Interviewer: The target is a bacterial DUF4065 domain-containing protein, or possibly one domain of it, and the binder is a 93-residue minibinder.

The target sequence is: MASVFDVSNYILQLSNSIDSNERDLISNLKLQKLLYYCYGFSLVLLKKKLFNDDKIKAWPLGPVCPKVYNKYKKYESNPIPIEDIINSKLKLSGKEKELINEVYSIYGQFSAWKLKDMTHQESPWKNTKRNYAISDEEMKNFFITRLQ

The starting binder is: MTFKEFLRKMLEEKDEEGSLFDQILWAFGYGPKGIDNLSKEERKESGEELKEFLKDEFDNEEDFEEFSEFIDKIENLESPEEVLELLVELAEE

Here is the predicted structure of the unmutated complex.
């Protein structure tokens, strides 16, 4: 099973390798939202947890993985530096990478604040008591409706 | 919880797990400069969202009103240090 840090590092590597006008700046907040969408889609598309070494909690700014937040909070609202992760080997399967690529292509175009607003309108965050973990059941119920 | 319990939680939770203090500061965009820095109007909106987010955590309207006044005060502060000073002052009363 992948680590939440393997997924985080892959997302950050994608932001560095994608040649587009809006792709280069991944803050802690944006990383959290992308992790949330990757995890939610993994439950319905891969039928498995993408990671289990962190929780996704309902915070004021939307869904957040607290361990990842703590790792990157020192950069505050600034882009997360990528020099430490650009050469990292990641324990991700081909199907997991394909999932993350697709989520990034769809959701990576939005700002961190737009993604936060989107999660505030979605049942998983809305139905979870503050600072509690969002259940896989809540996520499955929502993300199944997001498949085409 | 009471407002006093809220203040104690803000002061006593460890940073390692994304403390309530961290969550509130993050919602107000405290930091040097970044892509998600908040305008004065956006900070006011975050304050109202925080009030709604935590409304049901307070035992009664009086504790929630004290919390709301605290949020209104920190909306105008300029640093995490000023927020911490306010927390200490309020907790000692």
């Amino acid at each position: 099973m992948a680590s939440v840090f393997d997924v985080s590092n892959y997302i950050l590597q994608l932001s560095n390798s994608i040649d587009s006008n809006e792709r280069d700046l991944i803050s802690n907040l944006k990383l959290q939202k992308l992790l949330y969408y990757c995890y939610g889609f993994s439950l319905v598309l891969l039928k498995k947890k993408l990671f289990n070494d962190d929780k996704i909690k309902a915070w004021p700014l939307g869904p957040v993985c607290p361990k990842v937040y703590n790792k990157y909070k020192k950069y505050e609202s600034n882009p997360i530096p990528i020099e430490d992760i650009i050469n990292s080997k990641l324990k991700l399967s081909g199907k997991e990478k394909e999932l993350i690529n697709e989520v990034y292509s769809i959701y990576g175009q939005f700002s961190a604040w737009k993604l936060k607003d989107m999660t505030h309108q979605e049942s998983p965050w809305k139905n979870t008591k503050r600072n509690y973990a969002i259940s896989d059941e809540e996520m499955k119920n929502f993300f199944i409706t997001r498949l085409q | 919880m009471t407002f006093k319990e809220f203040l104690r939680k803000m002061l006593e939770e460890k940073d390692e797990e994304g403390s309530l203090f961290d969550q509130i500061l993050w919602a107000f965009g405290y930091g040097p400069k970044g892509i998600d820095n908040l305008s004065k109007e956006e900070r006011k909106e975050s304050g109202e969202e925080l009030k709604e987010f935590l409304k049901d955590e307070f035992d009664n309207e009086e504790d929630f009103e004290e919390f709301s006044e605290f949020i209104d005060k920190i909306e105008n502060l300029e640093s995490p240090e000023e927020v911490l000073e306010l927390l200490v002052e309020l907790a000692e009363e």

Where does the binder sit?

Designer: On a surface of helices and loops that includes target L29, W59, P60, Y69, W113 and R130. Every structure and binding outcome we discuss is a computed prediction rather than a measurement. Each trial mutates the binder and is compared with the baseline, the best design so far.

Interviewer: Is binding to the target diminished in the D36S variant?

Designer: Probably, the prediction says, so the baseline stays. In this binder loop, aspartate hydrogen-bonds to target S27 and rests against target W113, with a backbone hydrogen bond there too. Serine holds no lasting contact, and new hydrogen bonds from binder K33 and N37 apparently don't compensate.

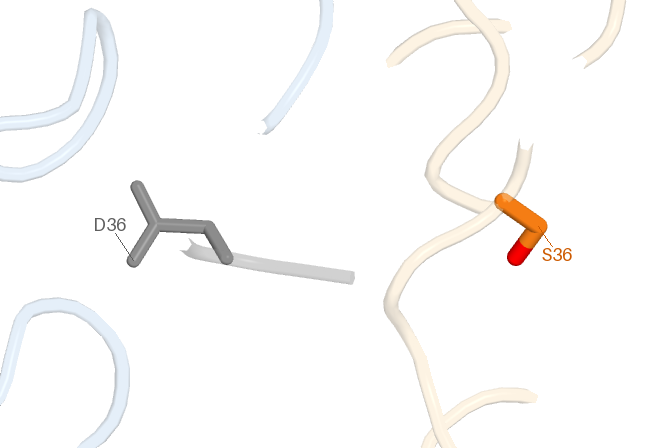
D36S with the old binder laid onto the new pose, the old side chain gray and the new orange; target residues, blue in close-ups, are too distant to appear here. Only one of the repeated predictions is pictured each time, with dashes for its possible hydrogen bonds; some don't hold up in repeat predictions, and the text doesn't count them.

Interviewer: Is binding gained or reduced with S46G?

Designer: Reduced, by prediction, so we keep serine. It only grazes target W113 from helix 3. Glycine loses that touch, and binder E57 stops packing against target R130. Glycine's flexibility may loosen the helix.

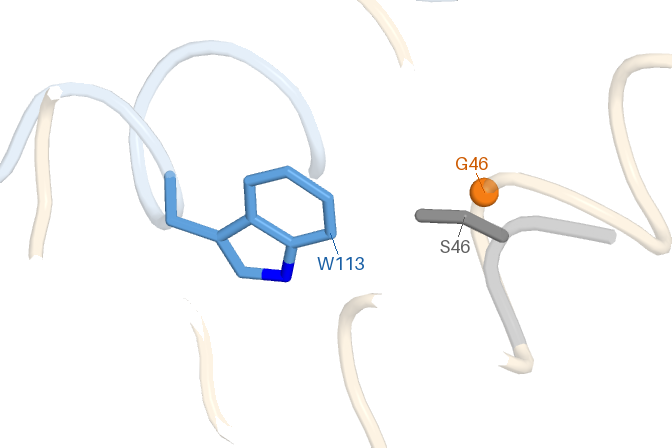
S46G beside target W113.

Interviewer: If the binder carried I35L, would its binding get stronger?

Designer: No, predicted binding would stay about the same, and the baseline stands. Both loop residues lie against target L25 and S27 and form a backbone hydrogen bond with target S77. Leucine also reaches target I26 and P79, with no evident benefit.

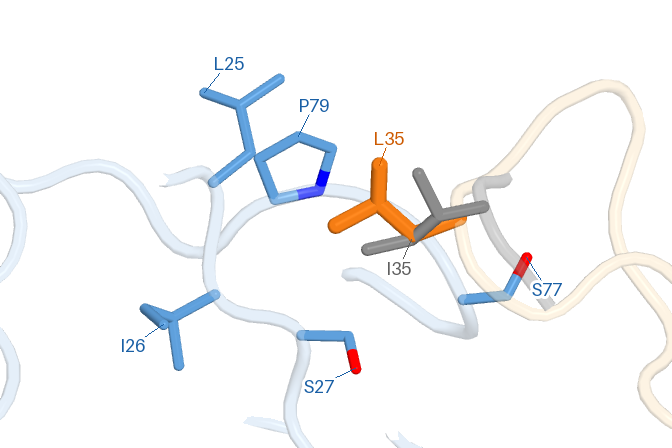
I35L among target L25, I26, S27, S77 and P79.

Interviewer: Is binding diminished in the variant combining W26F, D36S and L54F?

Designer: No, it is predicted to be undiminished, but no better, so none is kept. On helix 2, F26 occupies much the same pocket as tryptophan, trading target L61 for Q32. On helix 3, F54 adds target P60 to its contact with R130, while binder S36 again gives up aspartate's hydrogen bonds. Gains and losses may cancel.

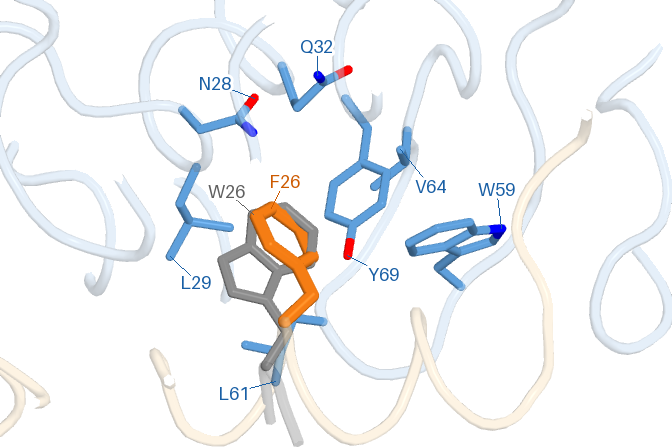
W26F among target N28, L29, Q32, W59, L61, V64 and Y69.

Interviewer: Is binding gained or reduced with G29Q, D36S, S46G and E49A together?

Designer: Gained, in the prediction, and all four enter the baseline. The binder shifts position. Its loop residue Q29 meets target S77, where glycine had no stable partner, while binder S36 and G46 touch the target only lightly. On helix 3, E49A gives up a salt bridge to target K116 but removes a negative charge near target D117, possibly easing repulsion. No single mutation can take the credit, and two looked unfavorable alone.

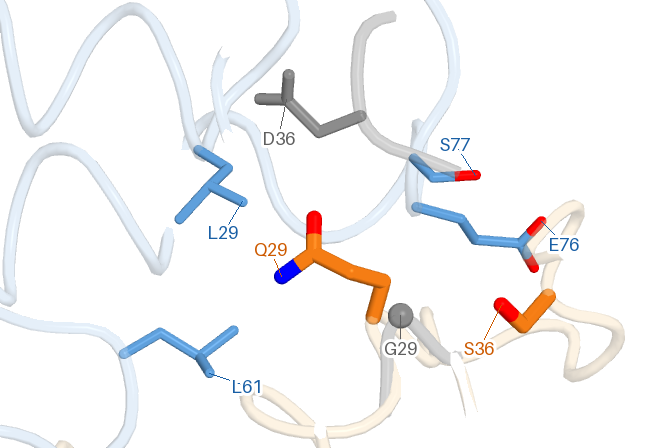
D36S and G29Q with target L29, L61, E76 and S77, the old binder laid onto the new pose.

Interviewer: If the binder carried Q29Y, would its binding get stronger?

Designer: No, it is predicted to weaken greatly instead, so glutamine stays. Glutamine lies against target S77, whereas the tyrosine variant cannot be placed reliably. A bulky ring may not fit there, but there are no dependable contacts to confirm that.

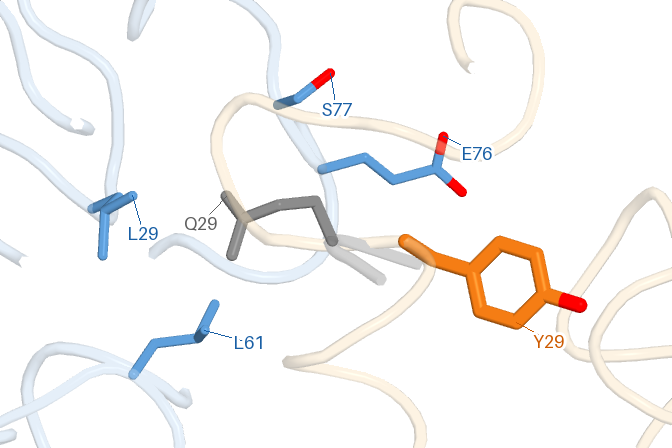
Q29Y with target L29, L61, E76 and S77.

Interviewer: Is binding diminished in the I35E variant?

Designer: No, predicted binding is enhanced, and E35 joins the baseline. The position keeps its backbone hydrogen bond to target E76 and adds one to target N78. Binder G31, K33 and S36 also gain backbone bonds to that glutamate on the target. Since the gains involve backbone, I infer that a polar residue here helps the loop settle differently.

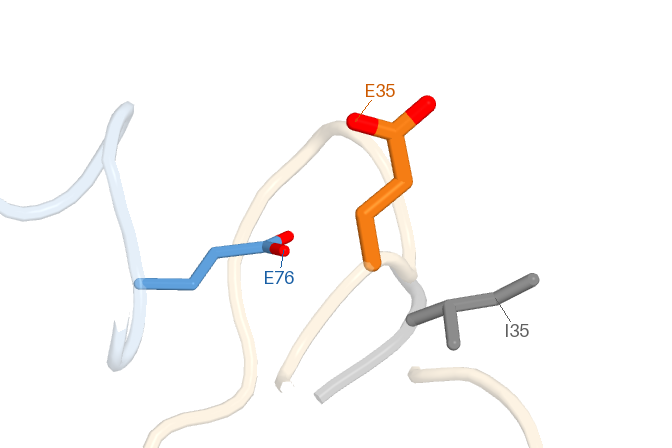
I35E beside target E76.

Interviewer: Is binding gained or reduced with E17P, Q29G, S36K and A49E?

Designer: Sharply reduced, by prediction, so all are dropped. In the baseline, binder E17 touches target N70, binder Q29 and S36 engage target S77, and binder A49 skims target P60, L61 and H120. The variant has no trustworthy placement. Disturbed loops or renewed repulsion from target D117 could contribute, but we can't separate them.

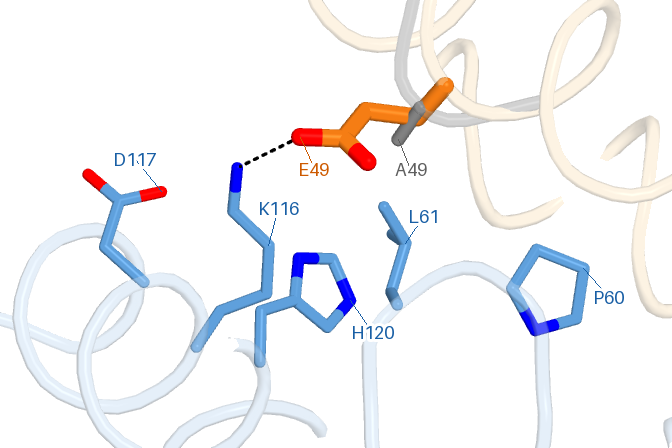
A49E with target P60, L61, K116, D117 and H120.

Interviewer: If the binder carried G18K, F53M and D56L, would its binding get stronger?

Designer: No, modelled binding would be far weaker, and the baseline holds. On helix 3, F53 nestles among target A58, W59, P60, W125 and R130. Binder G18, in a loop, only brushes the target, and binder D56 has no regular partner. Losing the ring is a plausible cause, but it isn't isolated, and where this variant sits is uncertain.

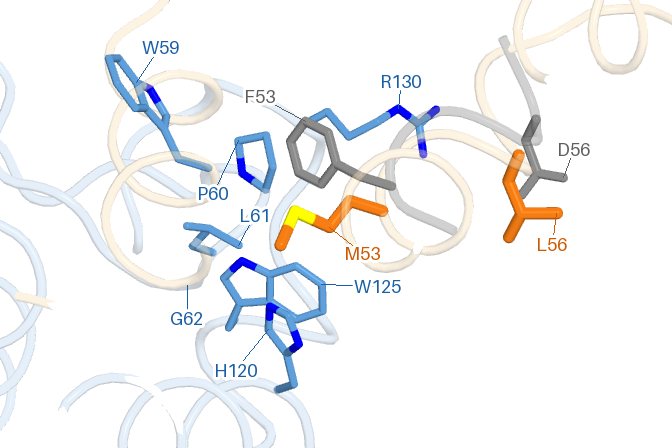
F53M and D56L laid onto the earlier design's pose, with target W59, P60, L61, G62, H120, W125 and R130.

Interviewer: Is binding diminished with W26F alone?

Designer: No, it is enhanced in the prediction, and F26 is carried forward. Phenylalanine retains target N28, L29, Q32, W59, V64 and Y69, releasing only L61. Binder D22 gains a salt bridge to target K73, and binder E17 and Q29 reach target K67 and L29, respectively. The smaller ring may fill this largely hydrophobic pocket while letting its neighbors approach.

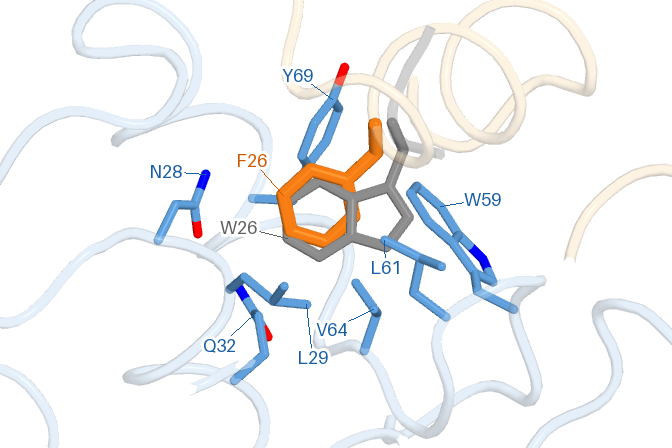
W26F surrounded by target N28, L29, Q32, W59, L61, V64 and Y69.

Interviewer: Is binding gained or reduced with E42K?

Designer: Predicted binding is reduced, so glutamate remains. Both side chains lean on target W113 from helix 3, but only glutamate hydrogen-bonds to it; lysine's charged amine cannot accept such a bond. Binder G31 and K33 also lose their backbone bonds to target E76, and binder P32 leaves target K74.

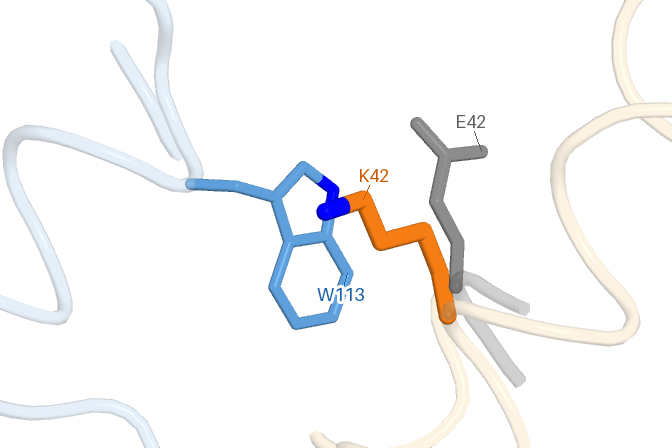
E42K beside target W113.

Interviewer: If the binder carried Y30L, would its binding get stronger?

Designer: Yes, it is predicted to get stronger, making this the baseline. Tyrosine in this loop just brushes target E76, and leucine just brushes target K73 and E76. Those faint contacts don't explain the gain.

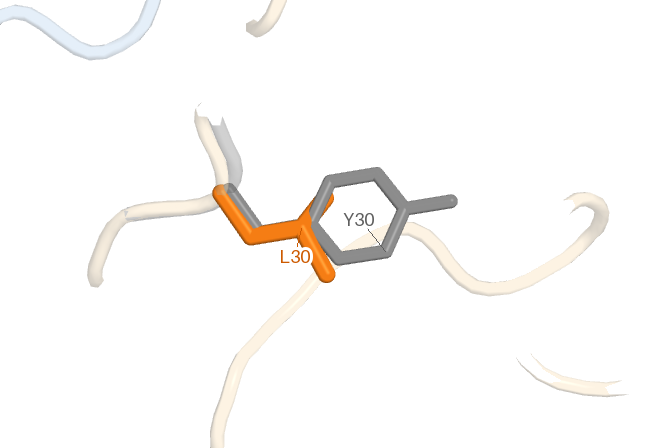
Y30L, with no target residue near enough to draw.

Interviewer: On this baseline, is binding diminished in the E42K variant?

Designer: No, this time it is predicted to be undiminished, though without a gain it isn't adopted. The hydrogen bond to target W113 disappears again, so that alone can't explain the earlier setback. Binder K33 again loses its bond, but binder G31 and P32 keep their contacts, and binder L38 gains a backbone bond to target S77. The loop may now tolerate the mutation better.

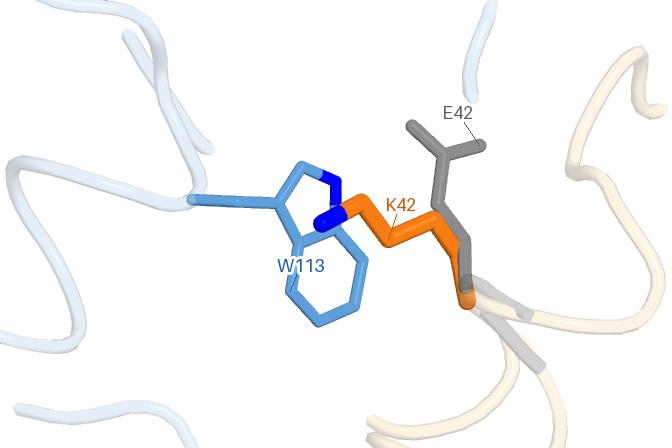
E42K in the L30 binder, beside target W113.

Interviewer: Is binding gained or reduced with E75A?

Designer: Neither; computed binding is essentially unchanged, and so we keep the baseline. Neither residue engages the target from this helix 4 position. Binder E45 picks up a contact with target K116, to no clear effect.

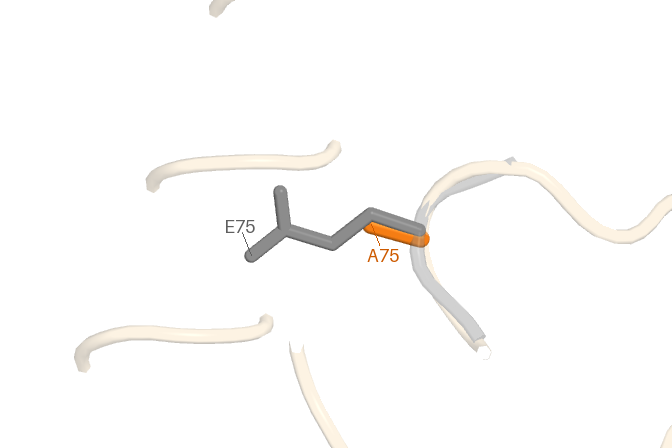
E75A, with no target residue near enough to draw.

Interviewer: If the binder carried F26A, would its binding get stronger?

Designer: No, it would be expected to weaken instead, so F26 stays. Alanine still touches target W59 and Y69 but loses N28, L29, Q32 and V64. A methyl group probably leaves empty the space that either aromatic side chain fills.

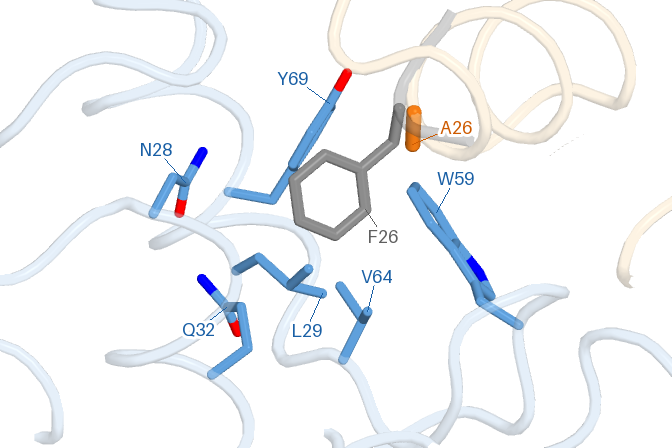
F26A among target N28, L29, Q32, W59, V64 and Y69.

Interviewer: Is binding diminished in the variant with E48K, L54F and P80E?

Designer: No, predicted binding is enhanced, and all three are kept. Binder L54 scarcely reached target R130, whereas F54 lies against it, as flat rings often do with arginine. Binder E17 gains a salt bridge to target K67, and target N131 swaps its hydrogen bond with binder Q23 for one with binder G18. Positions 48 on helix 3 and 80 on helix 5 have no stable contact before or after, but their charges change, so F54 can't claim sole credit.

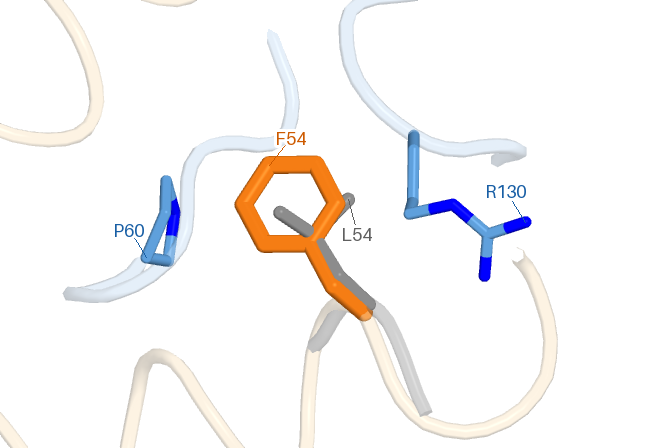
L54F with target P60 and R130.

Interviewer: Which design is best overall?

Designer: That one, predicted to bind far better than the start, with a confidently modelled interface. It carries W26F, G29Q, Y30L, I35E, D36S, S46G, E48K, E49A, L54F and P80E.

Its sequence is: MTFKEFLRKMLEEKDEEGSLFDQILFAFQLGPKGESNLSKEERKEGGKALKEFFKDEFDNEEDFEEFSEFIDKIENLESEEEVLELLVELAEE

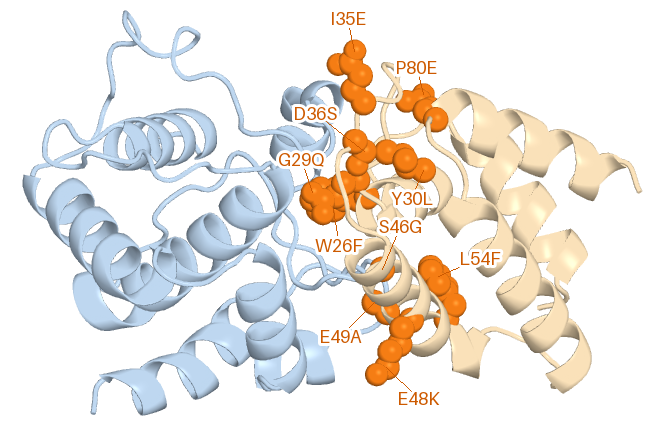
The whole final complex, with the target pale blue, the binder pale orange and side chains that differ from the start as orange spheres.

Interviewer: What does this target want from a binder?

Designer: The predictions favor an aromatic residue at binder position 26, phenylalanine over tryptophan, in the pocket around target L29, W59, V64 and Y69. They also favor designs with rings at binder 53 and 54 beside target R130, though neither was tested alone.

Between those anchors, they favor a binder loop whose backbone hydrogen-bonds to target E76, S77 and N78, with glutamine at 29, leucine at 30 and glutamate at 35. In the best model, the binder's acidic E17, D22, E45 and E57 pair with target K67, K73, K116 and R130, respectively.

On the binder, they argue against alanine at 26 and tyrosine at 29, and lysine at 42 is neutral at best. Replacing F53 or restoring glutamate at 49, near target D117, also looks risky, though that evidence comes only from combined mutations.